# Fitting a nanobody to a DUF1905 protein

The target was a DUF1905 domain-containing protein from Sphingomonadales, and the sequence used may be one domain of it. The site combined strands rich in aromatic side chains with neighbouring loops bearing glycines and charged residues.

Target sequence: METIRHTAPLWRWSGSSGGNWFFITIDGEAGEMLSATRLMRRLETGTVRGFGSMRVFARIGESRWSTSVFPQKEGGWLLPVKASIRCAEEIGEGDRVELALEF

Starting nanobody: EVQLVESGGGLVQPGRSLTLSCAASGFISGTIGTGWYRQAPGKQRELVALISITSIDYADSVKGRFTISRDNAKNSIYLQMNSLRPEDTALYYCAKGVYVELEDGDYFIDYWGQGTQVTVSS

Structure prediction before any mutation:
Amino acid sequence: METIRHTAPLWRWSGSSGGNWFFITIDGEAGEMLSATRLMRRLETGTVRGFGSMRVFARIGESRWSTSVFPQKEGGWLLPVKASIRCAEEIGEGDRVELALEF
Amino acid sequence: EVQLVESGGGLVQPGRSLTLSCAASGFISGTIGTGWYRQAPGKQRELVALISITSIDYADSVKGRFTISRDNAKNSIYLQMNSLRPEDTALYYCAKGVYVELEDGDYFIDYWGQGTQVTVSS
């Protein structure tokens, strides 16, 4: 199990279905650790998951939840931050958010 | 329940073009990725083209020849395949990635079509 810490802005994306989504981009050393872990797991299992996602256990403030992170073409990973977490932690678009991921 | 139906495959000569279509039935919120994968006999399924959150990705082997597009009004995605080569022969699958919030955690779930065969042969 690997654990990373990261701080980055929460940003908004309007999906093709018209809903608003909120993400944090996991780049830098944290993003590199995620990418290395995915590569290791691919080599061990010989399988490729659709869209390249990876399961994580996320923590922001007092909130903890299981979710997935998604790789980007330009490198790095996207962490979706659902409304219940944003409400509980009182964070919104543009806020810099400190988080931890276990994977 | 989301169902994905591909069409437009067939047998063509090298150098020709095909357009694949993928229609989704049913509405589902939470779609954050949609794309095309292919699987040739004896090989693992590979990504061809993906419309994701921040980018459009292509496999290196198809860049400049294939173009993915989306028509939100028709709830459809397309793959324009130009300059087809024998190595493009494969079963082509439409895929949709969906983020689902459940009580025991959030999940990313892949939906896949049945595939449409593309065969490039002289």

Numbering runs sequentially along each chain, without an antibody scheme. All structures and binding effects were computed rather than measured.

In the starting model, the binder's CDR1 and CDR2 lay against target W11, W13, W21, F23 and F70. CDR3 stretched from target K82 to the loop carrying G50 and F51. Each candidate was built on the best design so far, called the template.

## Y107L and D110Y

In the computational screen, Y107L with D110Y was predicted to weaken binding. Binder Y107 had rested against target R55, while D110 had hydrogen-bonded to the backbone of target G50. The candidate could not be placed reliably, and neither change could be blamed individually.

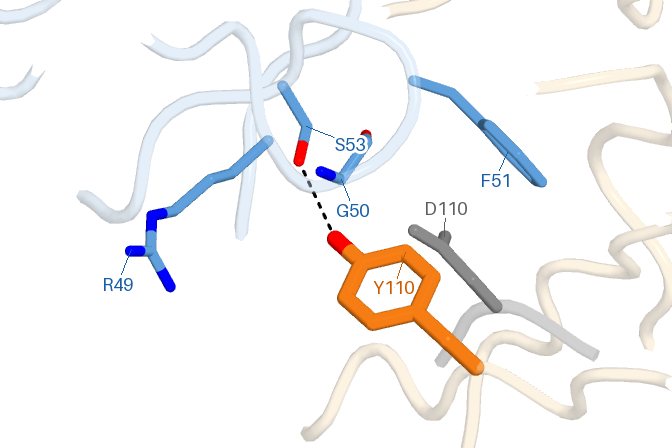
D110Y near target R49, G50, F51 and S53, with the old side chain gray, the new one orange and target residues blue. Only one of the repeated predictions is pictured each time, with dashes for its possible hydrogen bonds; the text counts only contacts that most of the models share.

## D106T and Y107H

Given D106T and Y107H, the model expected essentially unaltered binding. T106 kept the backbone hydrogen bonds to target R55 and S66 but gave up the salt bridge to K82, and H107 only grazed target R55. Contacts elsewhere came and went, perhaps balancing out. The template stayed as it was.

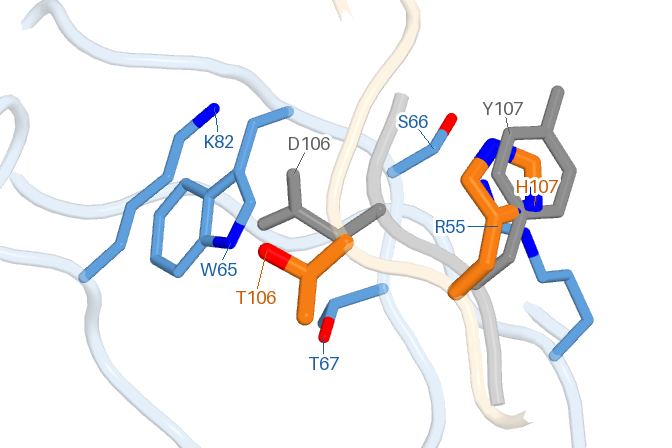
D106T and Y107H beside target R55, S66, T67 and K82.

## F27L and D110G

F27L with D110G seemed to leave predicted affinity lower. Binder F27 had made no lasting target contact, whereas glycine at 110 removed the side chain that bonded to target G50. That loss was a plausible cause, but no dependable pose emerged, and F27L might have disturbed CDR1 itself.

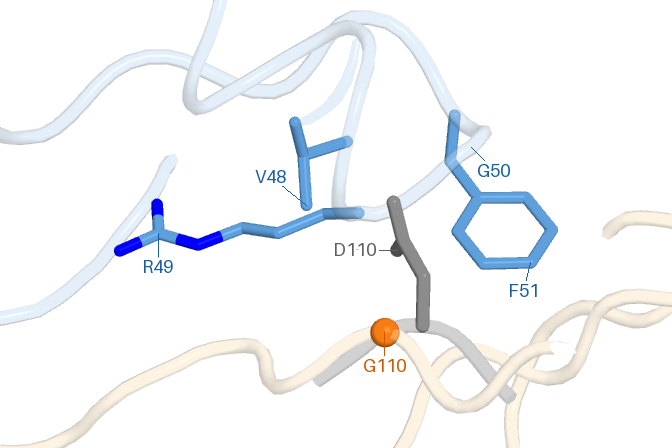
D110G beside target V48, R49, G50 and F51.

## I32L

Judged against the template, I32L conferred improved binding in the model. In CDR1, isoleucine had touched target W21 and F70; leucine lay against W13, W21 and F23. Moving the branch one carbon outward apparently let an equally hydrophobic side chain fit these rings better. Binder N72 also reached target S16, and this candidate became the template.

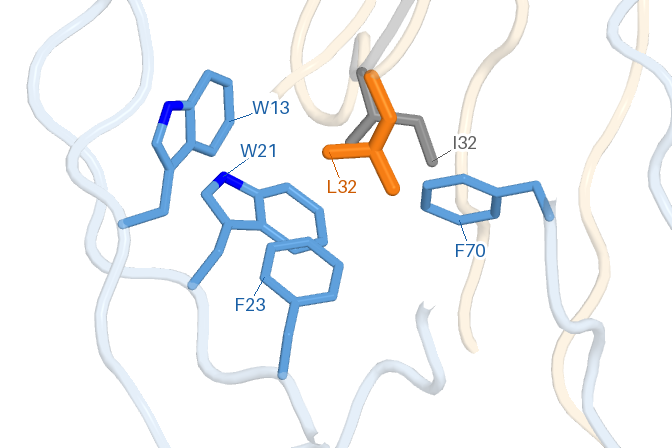
I32L among target W13, W21, F23 and F70.

## G33A

The screen predicted that G33A would strengthen binding. Glycine had only brushed target F51, but alanine packed against both F51 and F70, and binder Y37 moved its packing from target G50 to F51. The added methyl probably filled a small hydrophobic gap. A33 joined L32 in the template.

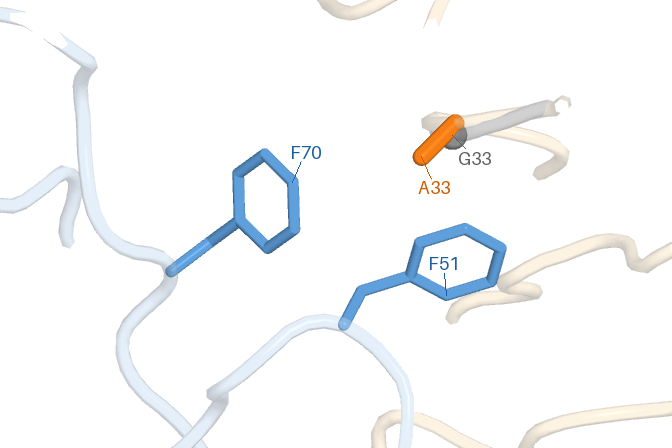
G33A beside target F51 and F70.

## I53P

With I53P, the model expected much the same binding. In CDR2, proline lost isoleucine's contact with target W11 but still met W13, F23 and L78. The backbone hydrogen bond to target W13 survived, presumably through the carbonyl, since proline has no amide hydrogen. The template kept I53.

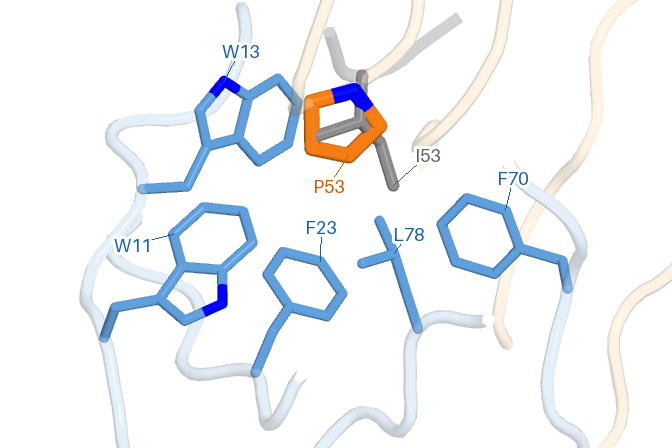
I53P among target W11, W13, F23 and L78.

## D110Q

D110Q appeared to leave computed affinity far lower. Aspartate had bonded to the backbone of target G50 and leaned on F51; with glutamine, the complex had no trustworthy pose. A carboxylate accepts hydrogen bonds from backbone NH groups more strongly than a neutral amide does, which may have mattered at this loop.

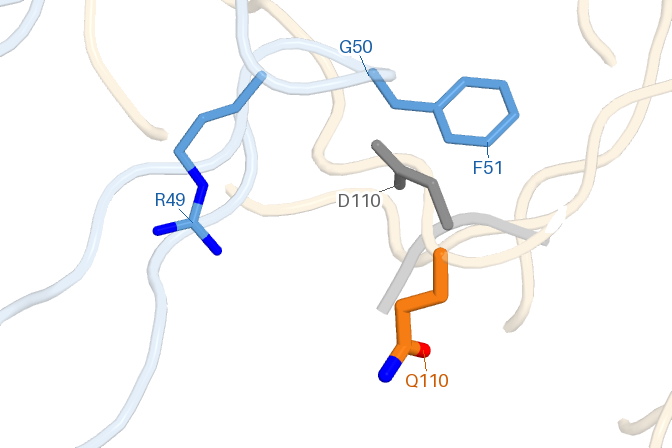
D110Q, laid onto the earlier design's pose, near target R49, G50 and F51.

## Y99N

Relative to the template, Y99N greatly diminished predicted binding. This CDR3 tyrosine had packed against target W21 and P80 while hydrogen-bonding to T67. Asparagine was probably too short and polar to do the same, although the model could not settle on a pose.

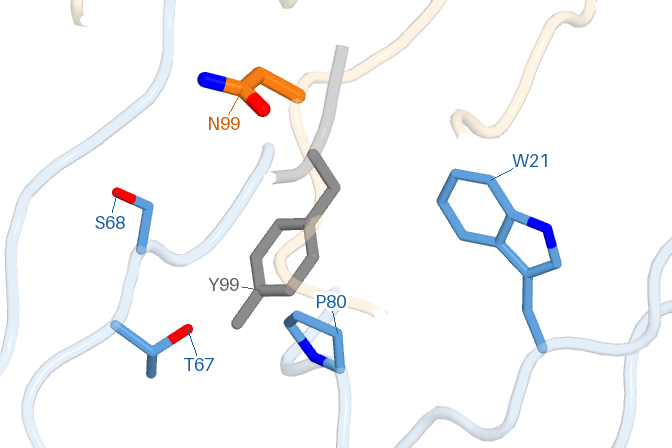
Y99N beside target W21, T67, S68 and P80.

## G35F and Y99W

Together, G35F and Y99W were predicted to weaken binding severely. Binder G35 had had no consistent target contact, and a phenyl ring there may have crowded its neighbours. Tryptophan removed the hydroxyl available to bond with target T67. Without a reliable pose, these effects could not be separated.

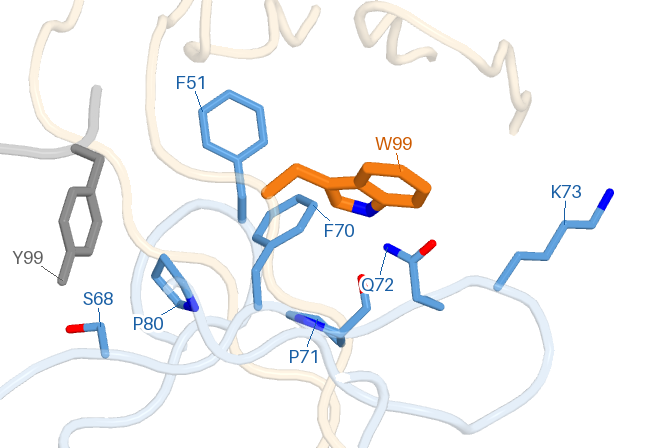
Y99W, laid onto the earlier design's pose, with target F51, S68, F70 and P80.

## Y99D

Given Y99D, the model expected sharply diminished binding. Aspartate replaced the ring that had covered target W21 and P80 with a short, charged group that is costly to bury. That seemed a poor match for a nonpolar surface, though the candidate's placement was too uncertain to confirm it.

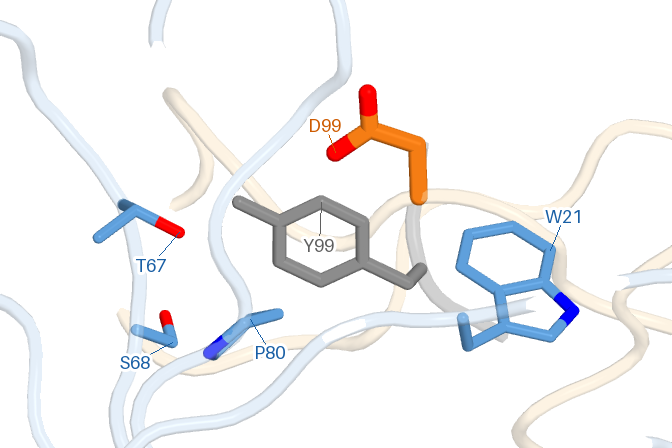
Y99D beside target W21, T67, S68 and P80.

## A33I and T54Y

A33I with T54Y seemed to leave modelled affinity much lower. A33 had sat against target F51 and F70, while T54 had just skimmed target W11 and Q72. Either larger side chain could have overfilled its space, and there was no credible pose to tell which.

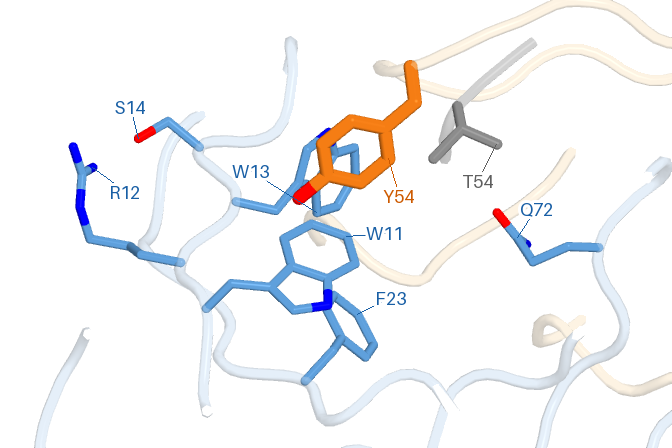
T54Y, laid onto the earlier design's pose, near target W11, W13, F23 and Q72.

## I53L and F108Y

Compared with the template, I53L with F108Y conferred far poorer predicted binding. L53 held on to target W13 and F23 but lost W11, L78 and the backbone hydrogen bond. Y108 retained target F51 and F70 but lost S53. Both positions had shed contacts, so the added hydroxyl could not be singled out.

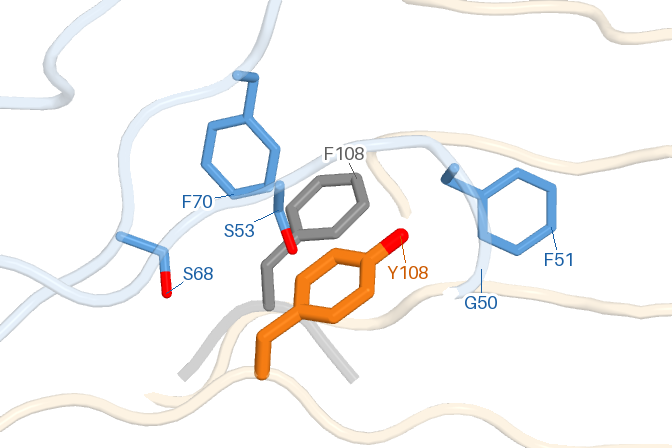
F108Y among target G50, F51, S53 and F70.

## D106N

In the screen, D106N was predicted to weaken binding greatly. Aspartate had formed a salt bridge with target K82 and backbone bonds with R55 and S66; asparagine yielded no convincing pose. Charge loss alone was an unsatisfying explanation, since threonine had been tolerated alongside Y107H on the starting template. The contacts left this result unexplained.

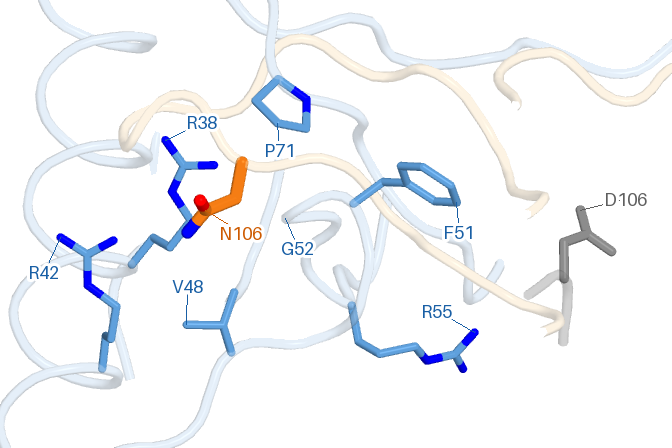
D106N, laid onto the earlier design's pose, with target R38, R42, F51 and R55.

## Y99V and D110S

For Y99V with D110S, the model expected heavily diminished binding. V99 still touched target W21 but no longer reached P80 or T67. S110 made only glancing contact with target G50 and F51, without the hydrogen bond. The shorter side chains apparently loosened CDR3 in two places at once.

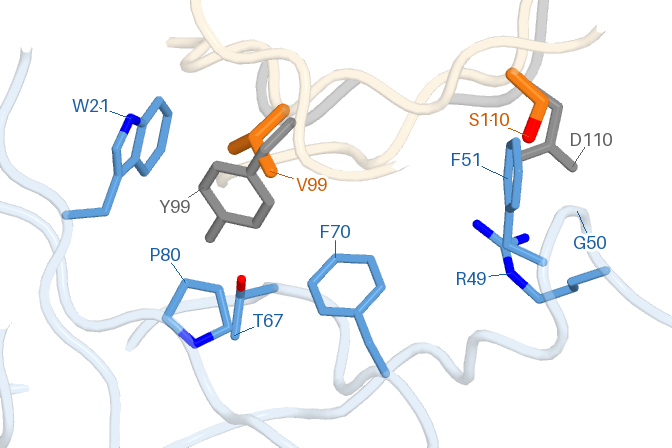
Y99V and D110S with target W21, G50, F51, T67 and P80.

## S55G and Y99W

S55G with Y99W appeared to leave predicted affinity lower. G55 lost serine's faint contact with target K73. W99 covered target W21 and P80 and added S68, but lacked the bond to T67, and binder D106 lost its backbone bond to target R55. Tryptophan seemed only a partial substitute for tyrosine, though S55G may have shared the cost.

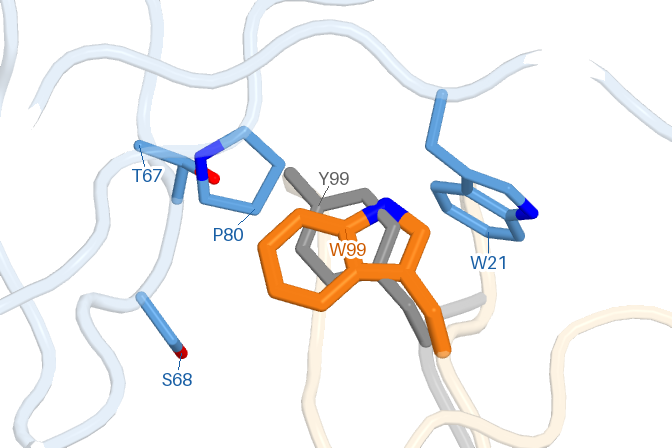
Y99W beside target W21, T67, S68 and P80.

## E101Q

Set against the template, E101Q conferred much weaker computed binding. Glutamate had lain against target K82, which glutamine scarcely reached. Although no salt bridge had been modelled for E101, its charge may have helped position CDR3 near the lysine. Binder D106 also lost its bond to target R55, and L32 parted from target W13.

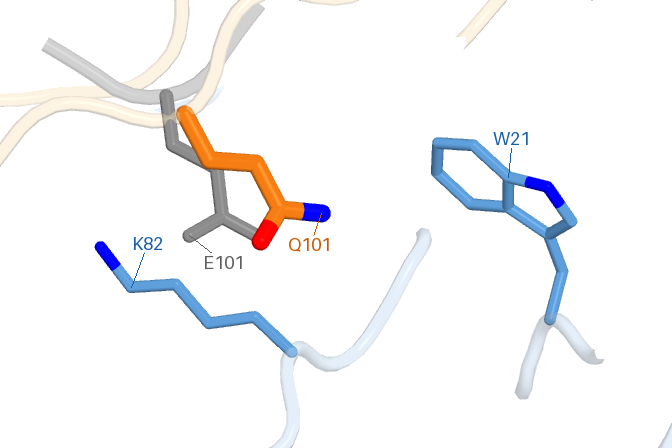
E101Q near target W21 and K82.

## I53L

On its own, I53L was predicted to weaken binding severely. Leucine again lost target W11, L78 and the backbone bond to W13. The pose shifted, separating binder L32 from target W13 and binder A33 from target F70. This change was therefore enough to account for the earlier decline alongside F108Y. Since proline had been tolerated, shape probably mattered more than hydrophobicity.

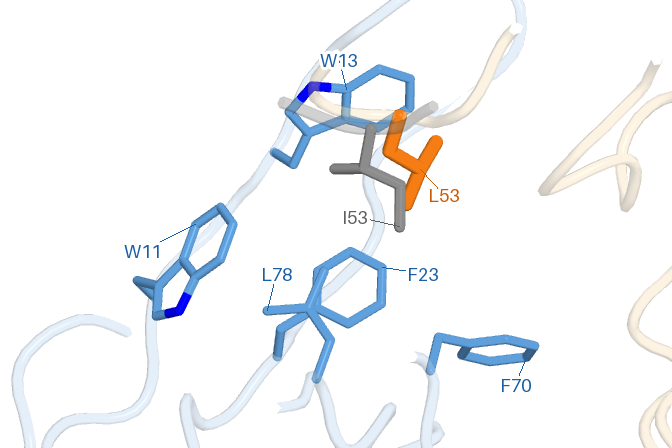
I53L among target W11, W13, F23, F70 and L78.

## I53P and D110E

Given I53P and D110E, the model expected improved binding. P53 made the same contacts as before, while E110 hydrogen-bonded to the backbones of both target G50 and F51 and packed against both. Because I53P alone had made little difference, the gain probably came from the longer carboxylate, though E110 was never tried without proline. Binder D57 lost its salt bridge to target K73 and approached the like-charged target E74. Both changes entered the template.

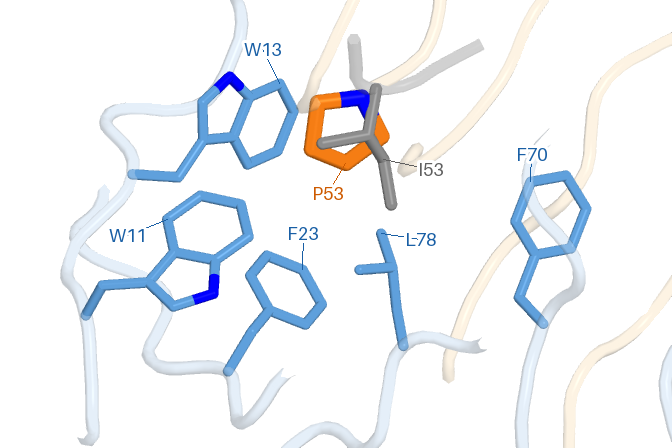
I53P among target W11, W13, F23, F70 and L78.

## T31I

T31I seemed to leave predicted affinity about where it was. Threonine and isoleucine both only grazed target W13, so the extra hydrophobic surface presumably had little to rest on. The template kept T31.

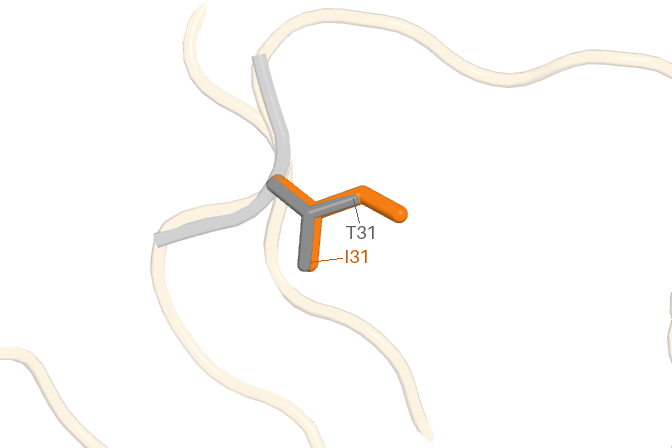
T31I, with no target residue close enough to be drawn.

## The design with I32L, G33A, I53P and D110E

The best design carried these four changes. Its predicted binding was far better than that of the starting nanobody, although the interface was modelled with only moderate confidence.

Final sequence: EVQLVESGGGLVQPGRSLTLSCAASGFISGTLATGWYRQAPGKQRELVALISPTSIDYADSVKGRFTISRDNAKNSIYLQMNSLRPEDTALYYCAKGVYVELEDGDYFIEYWGQGTQVTVSS

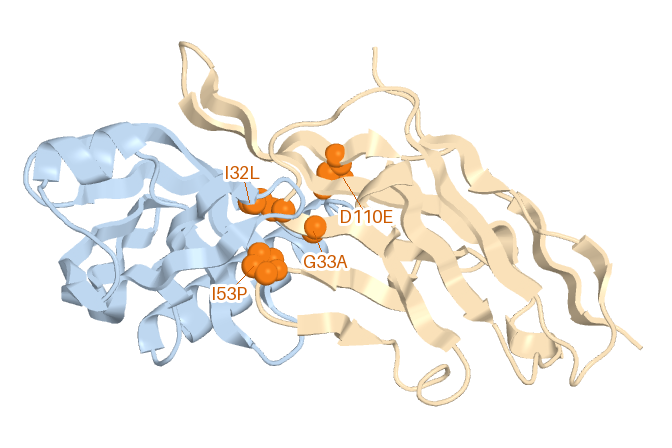
The whole final complex, with the target pale blue, the binder pale orange and side chains that differ from the start as orange spheres.

Against the target's aromatic surface, the predictions favored precisely shaped nonpolar residues. These were leucine at binder position 32 for target W13, W21 and F23, alanine at 33 for target F70, and proline or isoleucine at 53 for target W13, F23 and L78.

At the target's G50–F51 loop, they favored an acid at binder position 110, with glutamate apparently the better fit, while binder Y37, L50, A95 and F108 surrounded the F51 ring. Elsewhere in CDR3, they favored keeping tyrosine at 99 for its combination of packing and hydrogen bonding, and E101 and D106 beside target K82, although T106 was tolerated in one pairing.

The clearest changes to avoid were leucine at 53, short polar residues at 99, and amides in place of the acids at 101, 106 and 110. Extra bulk at 33, 35 or 54 also looked unfavorable in the predictions, but that evidence came only from paired changes.